# Designing a minibinder against a YwqK family antitoxin

The target was a toxin-antitoxin system YwqK family antitoxin from Flavobacteriales.

Target sequence: MKRLLPVFMILVACGSNEQEVIKENKAEEITVQQQNHSNDDVRMEFADGSPKLVGKMVNGQRSGIWTSYHSNGNKASENEYINGLLNGKTVSYYVDGTIRYIGYYTNNEKDGVWQFFNSDGTEAQTENFSE

Starting binder sequence: MSREELKALMDFLDEIDEEGQREGRIDDETFERMARQFQRENPEQSERQERNLEIIREKVIRLGGLLNYDVRLSILEDVQRSQ

The two are predicted to dock like this:
Amino acid sequence: MKRLLPVFMILVACGSNEQEVIKENKAEEITVQQQNHSNDDVRMEFADGSPKLVGKMVNGQRSGIWTSYHSNGNKASENEYINGLLNGKTVSYYVDGTIRYIGYYTNNEKDGVWQFFNSDGTEAQTENFSE
Amino acid sequence: MSREELKALMDFLDEIDEEGQREGRIDDETFERMARQFQRENPEQSERQERNLEIIREKVIRLGGLLNYDVRLSILEDVQRSQ
Repeated sequence: MKRLLPVFMILVACGSNEQEVIKENKAEEITVQQQNHSNDDVRMEFADGSPKLVGKMVNGQRSGIWTSYHSNGNKASENEYINGLLNGKTVSYYVDGTIRYIGYYTNNEKDGVWQFFNSDGTEAQTENFSE
Repeated sequence: MSREELKALMDFLDEIDEEGQREGRIDDETFERMARQFQRENPEQSERQERNLEIIREKVIRLGGLLNYDVRLSILEDVQRSQ
């Protein structure tokens, strides 16, 4: 079953207006309603329309899980962001969809235990970046 | 930044990721060697290009040279914001 893809748009509140009072002591209460930036869903696509990169922006910064894809449709990476910084889990995948590595970041720095895998699924290496 | 410059930087980050996977990390000496090679292959030397490479260097070292595809795009976004 194929459903309509929801098109996430920047919803700008159209209540914005230029009702400026020119009086020197009251020209300041005008722009409150226009600071309504919201979540931006981001979708980049390969030429055939399949997803290449999907994620969200909050206040102009990457937020939450960002997922990239190989051209065959398998995931290529998953990364967690907070306020534009890598923070949380990161996963990289081989083109056949098996995990290449799993690890964690804290504010763009490797943190905790990282596990690296061979393409046959066996664990190749484990590193600990605590400290 | 031009499309050609963006593509060149993306290709550079891909090379960094390949080296990081091969060696397990990218240290300052390795980054500098690869950056010099990048500059030779892209002979326009501008203050912007040098600044961009310095921003990339800091992120690459901090991230440990493991630059999956999304991370490479994120680094380029940061470079563009610094313009």

All structures and binding effects described here were predicted by computation, not measured in the laboratory.

## Helix 3, helix 1 and the loop residue Leu66

Trial 1 made the substitutions R62Q and L63N in binder helix 3. The binder's Arg62 had formed a salt bridge with target Glu109, donated a hydrogen bond to the backbone of Asn107 and rested against Asn108. Leu63 had lain against target Leu86, Tyr105 and Asn108, with a backbone hydrogen bond to Tyr105. The modelled interface deteriorated sharply, and the starting design was retained. The variant could not be placed reliably on the target. Giving up a positive charge and a hydrophobic side chain together probably left this helix poorly anchored, although the two losses could not be separated.

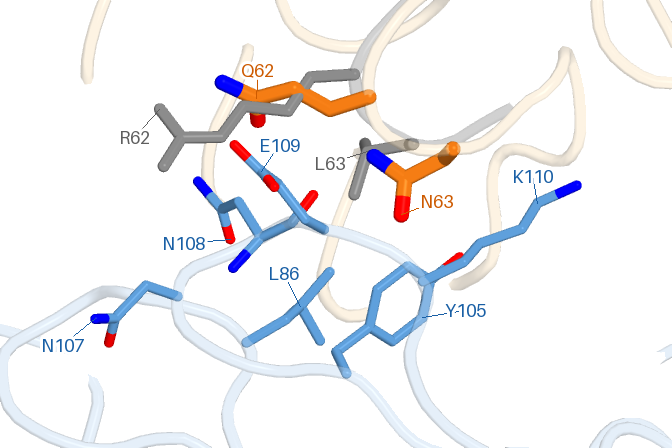
R62Q and L63N near target Leu86, Tyr105, Asn108 and Glu109, with the variant laid onto the earlier pose, old side chains in gray, new ones in orange and target residues in blue. These views use one predicted model apiece and draw its polar contacts as dashes; the description keeps to bonds found in a majority of the models.

Trial 2 introduced R3Q and K7E in helix 1, where neither original residue had made a consistent contact with the target. The variant outperformed the starting design in silico and became the best design so far. The new side chains also found no lasting partners, but the binder moved and its Ser74 came against target Arg62. The substitutions made the binder more negative, which may have suited the nearby basic residues of the target, but no direct contact explained the gain.

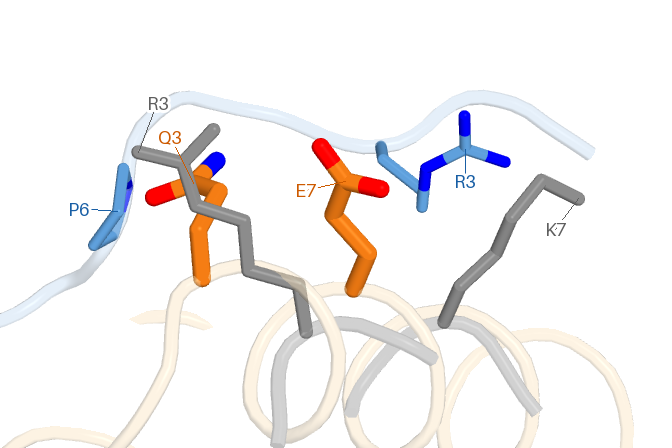
R3Q and K7E, shown with target Arg3 and Pro6.

Trial 3 paired D14P in helix 1 with L66F in the loop after helix 3. Asp14 had no regular partner, whereas Leu66 had nestled against target Tyr101, Trp114 and Phe116 and hydrogen-bonded through its backbone to Tyr105. The pair was expected to reduce affinity and was dropped. Phe66 lay against target Lys110, Trp114 and Phe116, and its backbone bond switched to Tyr101. As the binder shifted, its Asp17 lost a salt bridge to target Arg100, Gln21 no longer rested on that arginine, and Asn68 lost a hydrogen bond to target Thr90. Either a proline distorting helix 1 or a bulky ring displacing the loop could have been responsible.

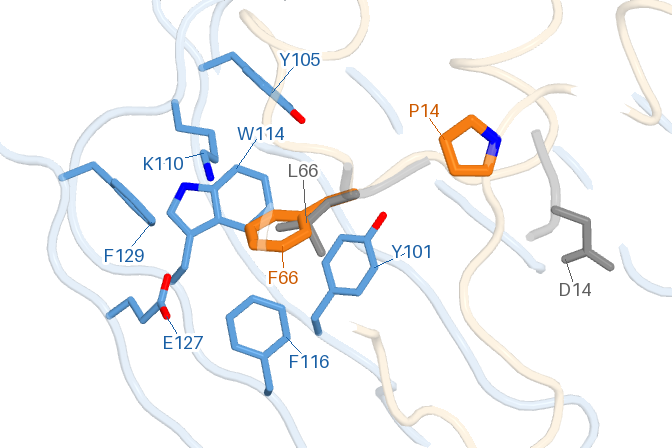
D14P and L66F, shown with target Tyr101, Tyr105, Lys110, Trp114 and Phe116.

Trial 4 combined E15R, at a helix 1 position without persistent target contacts, with L66M, which again replaced the leucine on the target's aromatic patch. The modelled interaction was essentially unchanged, so the trial 2 design remained the best so far. Arg15 stayed free of the target, Met66 reproduced the leucine's contacts, and binder Leu63 gained a backbone hydrogen bond to target Tyr105. A flexible hydrophobic chain apparently fitted these rings about as well as leucine.

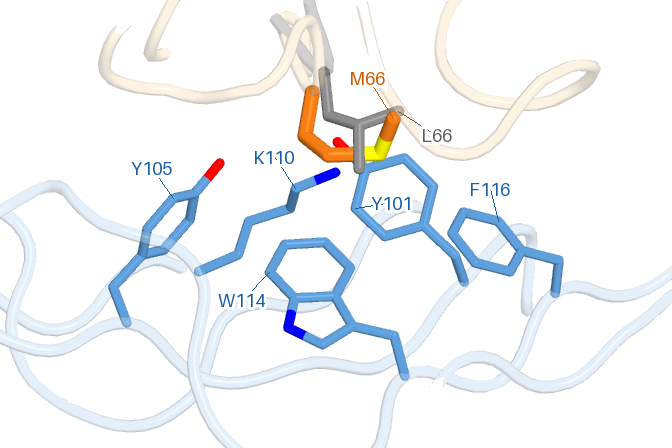
L66M beside target Tyr101, Tyr105, Trp114 and Phe116.

## Helix 4 and further positions in helix 1

Trial 5 made L73I and E77D in helix 4. Leu73 had only grazed target Leu53 and Arg62, while Glu77 had formed a salt bridge with that arginine. The variant underperformed in silico and was set aside. Ile73 settled against Leu53, but Asp77 merely brushed target Arg62, and binder Ser74 lost contact with it. Aspartate is one methylene group shorter than glutamate, so the likely problem was a charge that no longer reached its partner.

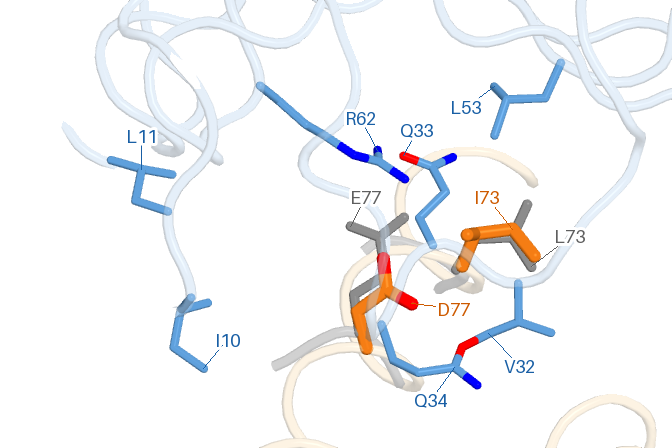
L73I and E77D near target Leu53 and Arg62.

Trial 6 tested M10W alone, replacing a helix 1 methionine that had no sustained contact with the target. The modelled interface improved, and Trp10 was carried forward. The tryptophan did not engage the target consistently either. Elsewhere, binder Tyr69 gained contact with target Ala76, while Gln21 ceased to lie against target Arg100 and Ser74 left target Arg62. The gain belonged to this substitution, but the contacts did not explain it; the larger ring may have steadied the binder's own fold.

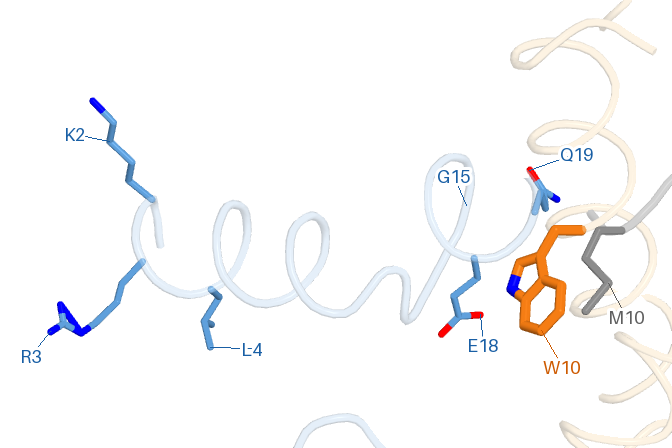
M10W, shown with target Lys2, Arg3, Leu4, Glu18 and Gln19.

In trial 7, E77P replaced the helix 4 glutamate that paired with target Arg62. The modelled interaction became much weaker, and the trial 6 design stood. No dependable binding arrangement emerged. Proline carries no charge and cannot donate the backbone hydrogen bond that a helix needs, so it probably both removed the salt bridge and disturbed helix 4.

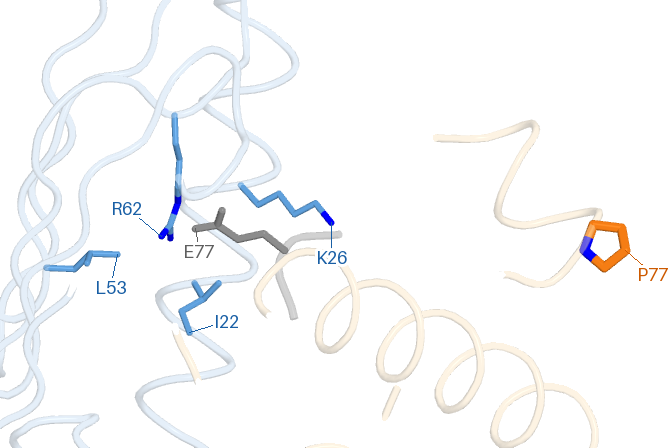
E77P near target Leu53 and Arg62, with the variant laid onto the earlier pose.

Trial 8 brought together D14E in helix 1 and Y69M in helix 4. Asp14 still lacked a target partner, and the binder's Tyr69 had rested on the strand residues Ser68 and Ala76 of the target. These substitutions were expected to enhance affinity, and both entered the best design so far. Glu14 made no lasting contact and Met69 covered the same residues as the tyrosine, but the binder adjusted its position and Gln21 again lay against target Arg100. Methionine may have fitted over these small side chains more easily, and glutamate generally favors helices more than aspartate does. The trial did not show which mattered.

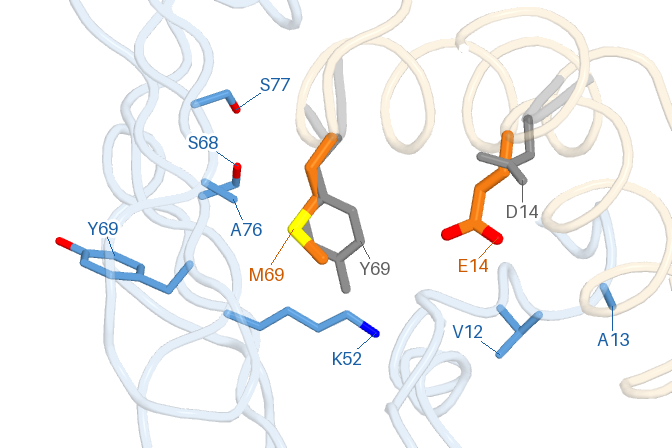
D14E and Y69M, shown with target Lys52, Ser68, Ala76 and Ser77.

Trial 9 introduced V71N and L73R in helix 4. Val71 had made glancing contact with target Asn79, Tyr81 and Leu86, and Leu73 had sat against target Leu53. The variant underperformed severely in silico and was discarded. Its position on the target was too uncertain to assign contacts. Both substitutions put polar groups beside target leucines, and Arg73 may also have been repelled by the nearby target Arg62.

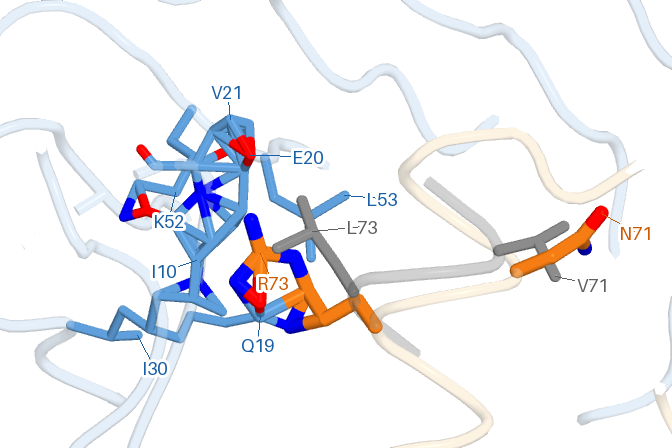
V71N and L73R, shown with target Ile10, Lys52 and Leu53.

## Helix 3 and Asp70

Trial 10 combined W10V with L63F. Trp10 had no stable partner on the target, while Leu63 had occupied the surface formed by target Leu86, Tyr105 and Asn108. The modelled interaction grew weaker, leaving the trial 8 design in place. Val10 stayed clear of the target and Phe63 met the same residues as leucine, but binder Gly24 lost a backbone hydrogen bond to target Lys110. Removing the tryptophan may have undone the gain of trial 6, so the phenylalanine could not be blamed with certainty.

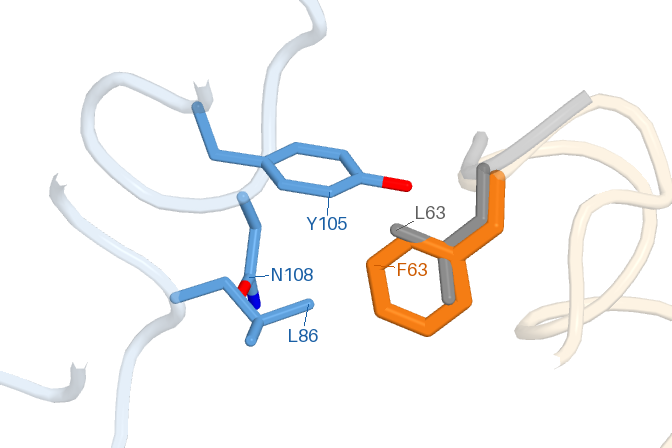
L63F beside target Leu86, Tyr105 and Asn108.

Trial 11 made R62N and D70Q. The binder's Arg62 had held the target loop from Asn107 to Glu109. Asp70, in helix 4, had formed a salt bridge with the target's own Arg62, hydrogen bonds with Asn79 and Tyr81, and a backbone bond with Ser77, while also lying against Leu53. The pair was expected to reduce affinity greatly and was not kept. The prediction gave no trustworthy placement of the binder. Neutral amides can form hydrogen bonds but not salt bridges, so charge pairing was probably lost at both sites.

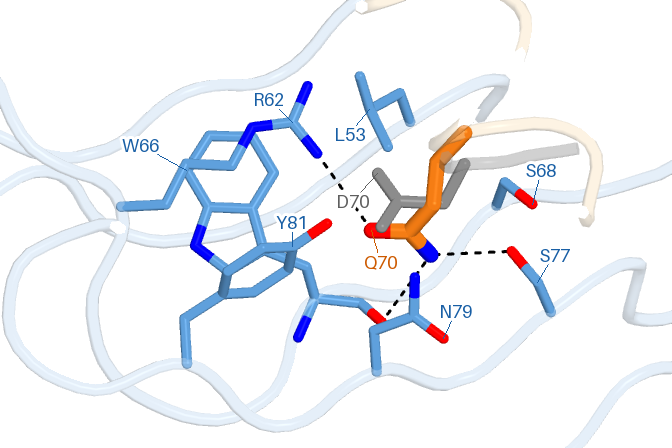
D70Q among target Leu53, Arg62, Ser77, Asn79 and Tyr81.

Trial 12 tested R62M and L63Y, replacing the arginine paired with target Glu109 and the leucine beside target Leu86 and Tyr105. The modelled interface deteriorated, and neither substitution was adopted. Met62 retained only the contact with Asn108, while Tyr63 kept the leucine's neighbors. The binder moved, and its Asn68 lost a hydrogen bond to target Tyr101. Methionine could mimic the hydrocarbon stem of arginine but not its charged tip. The decline was milder than in trial 1, perhaps because both positions still offered nonpolar surface.

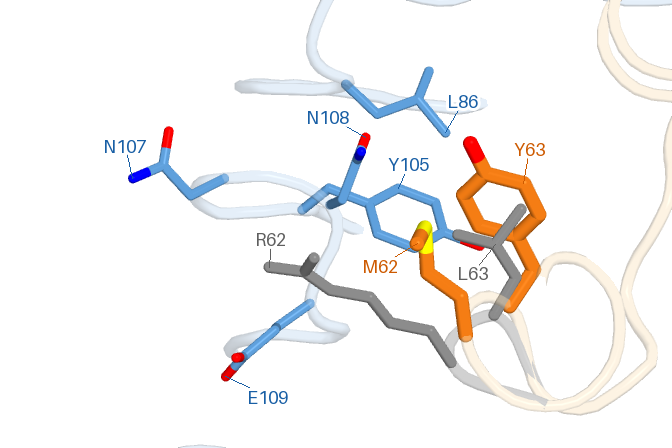
R62M and L63Y beside target Leu86, Tyr105, Asn107, Asn108 and Glu109.

## The loop residue Asn68 and the flanking helices

Trial 13 paired D17E with L73Q. Asp17, in helix 1, had formed a salt bridge with target Arg100, and Leu73 had leaned on target Leu53. The modelled interaction weakened markedly, so the variant was dropped. Glu17 preserved the salt bridge, Gln73 contacted target Ile10, Met44 and Leu53, and binder Arg25 gained a salt bridge to target Glu127. However, the binder was displaced: Leu63 came away from target Leu86 and Asn108, and Asn68 lost its bond to Thr90. Either the longer acid or a polar amide among hydrophobic residues may have caused this, and the new contacts evidently did not compensate.

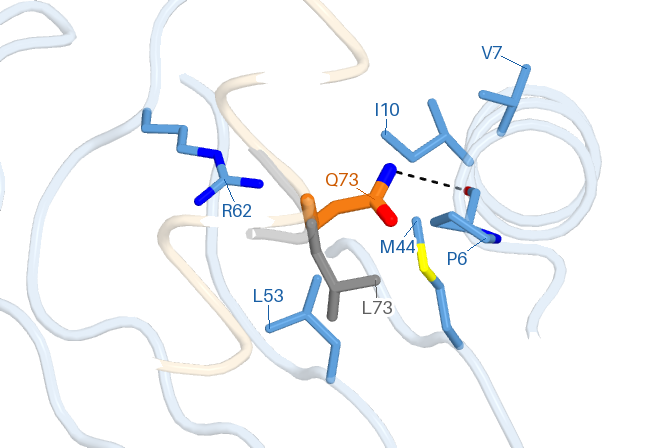
L73Q near target Ile10, Met44, Leu53 and Arg62.

Trial 14 introduced Q3M and N68S. Gln3 had made only marginal contact with target Ala27. Asn68, in the loop before helix 4, had lain against target Ser77 and hydrogen-bonded to Asn79, Thr90 and Tyr101. In silico, the variant underperformed the best design so far by a wide margin and was discarded. Met3 had no regular partner, and Ser68 kept only the bond to Asn79. The binder also slipped, separating its Arg62 from target Asn108, Met69 from Ala76 and Asp70 from Leu53. A short hydroxyl side chain probably could not span the partners that the asparagine amide had linked.

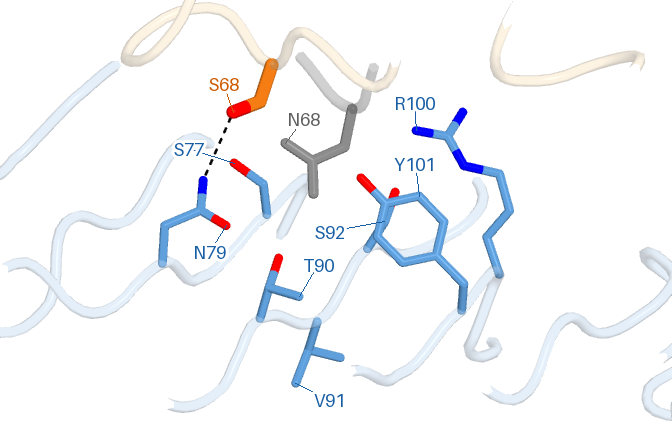
N68S among target Ser77, Asn79, Thr90 and Tyr101.

Trial 15 combined N68F with L73I, replacing the same hydrogen-bonding asparagine and the leucine next to target Leu53. A large reduction in affinity was expected, and the trial 8 design was retained. The binder adopted a different binding mode, with Phe68 against target Tyr101, Lys110, Trp114 and Phe116, and Ile73 against Leu86. Phenylalanine could not supply the amide's hydrogen bonds and seemed to have been drawn to the aromatic patch previously held by Leu66. Because L73I had caused no such rearrangement in trial 5, N68F was the likelier cause.

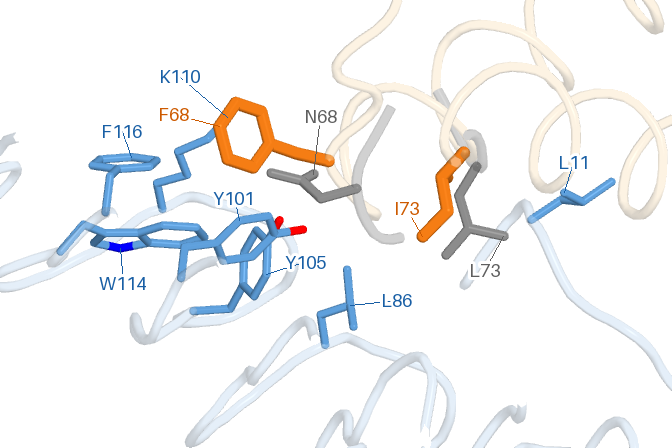
N68F and L73I with target Leu86, Tyr101, Lys110, Trp114 and Phe116, the old binder laid onto the new pose.

Trial 16 made Q3L and E77V, replacing the glutamine that skimmed target Ala27 and the glutamate paired with target Arg62. The modelled interface deteriorated substantially, and the variant was not kept. Leu3 met target Pro6, Val77 lightly brushed Met9 and Val12, and binder Trp10 gained contact with target Leu5. The binder shifted, and its Asn68 lost the hydrogen bond to target Tyr101. Hydrophobic contacts with the target's N-terminal segment apparently could not replace the salt bridge, whose loss had also accompanied the declines with aspartate and proline at position 77.

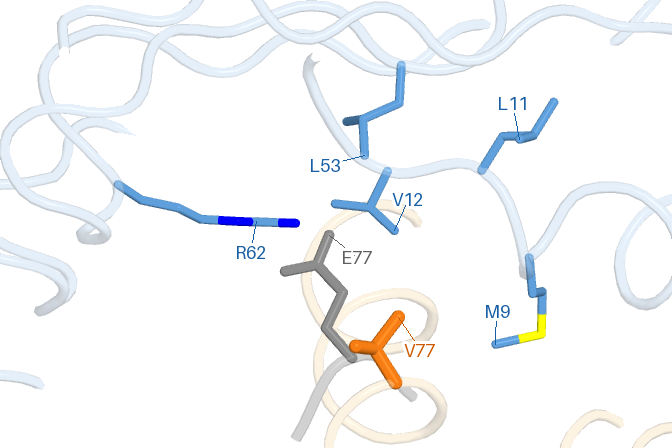
E77V, shown with target Met9, Val12, Leu53 and Arg62.

## The final design and the target's preferences

The best design overall came from trial 8 and carried R3Q, K7E, M10W, D14E and Y69M. It far outperformed the starting design in silico, and its interface was predicted with confidence.

Final binder sequence: MSQEELEALWDFLEEIDEEGQREGRIDDETFERMARQFQRENPEQSERQERNLEIIREKVIRLGGLLNMDVRLSILEDVQRSQ

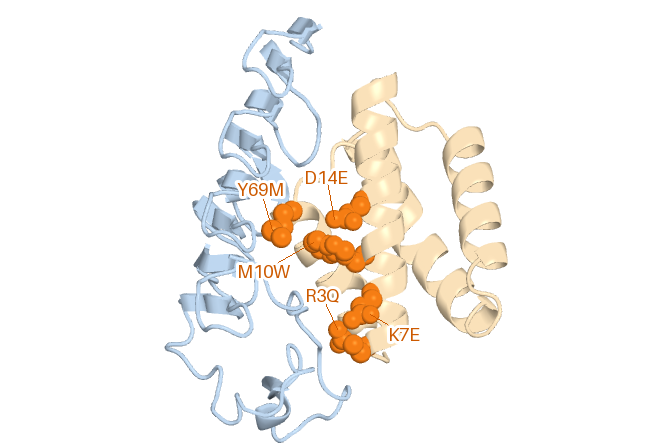
The whole final complex, with the target in pale blue, the binder in pale orange and the side chains that differ from the start as orange spheres.

The predictions favored preserving the charged and polar contacts of the starting design. Binder Arg62 supplied a long, positive side chain for target Glu109, Asp70 and Glu77 offered acids to target Arg62, and Asp17 and Gln21 engaged target Arg100. Position 68 was best served by asparagine, whose amide linked target Asn79, Thr90 and Tyr101. Around these, the models favored medium-sized hydrophobic side chains: leucine at 63 for target Leu86 and Tyr105, leucine or methionine at 66 for the aromatic patch, methionine at 69 over Ser68 and Ala76, and leucine at 73 beside Leu53.

Most substitutions were tested in pairs, so these individual preferences remain inferences. The predictions disfavored variants that neutralized the salt bridges, shortened Glu77, replaced Asn68, put proline in a helix, placed polar groups at 71 or 73, or put aromatic rings at 63 or 66. Every favored variant kept the central contacts and included a change in helix 1 outside the direct interface, most clearly the tryptophan at position 10.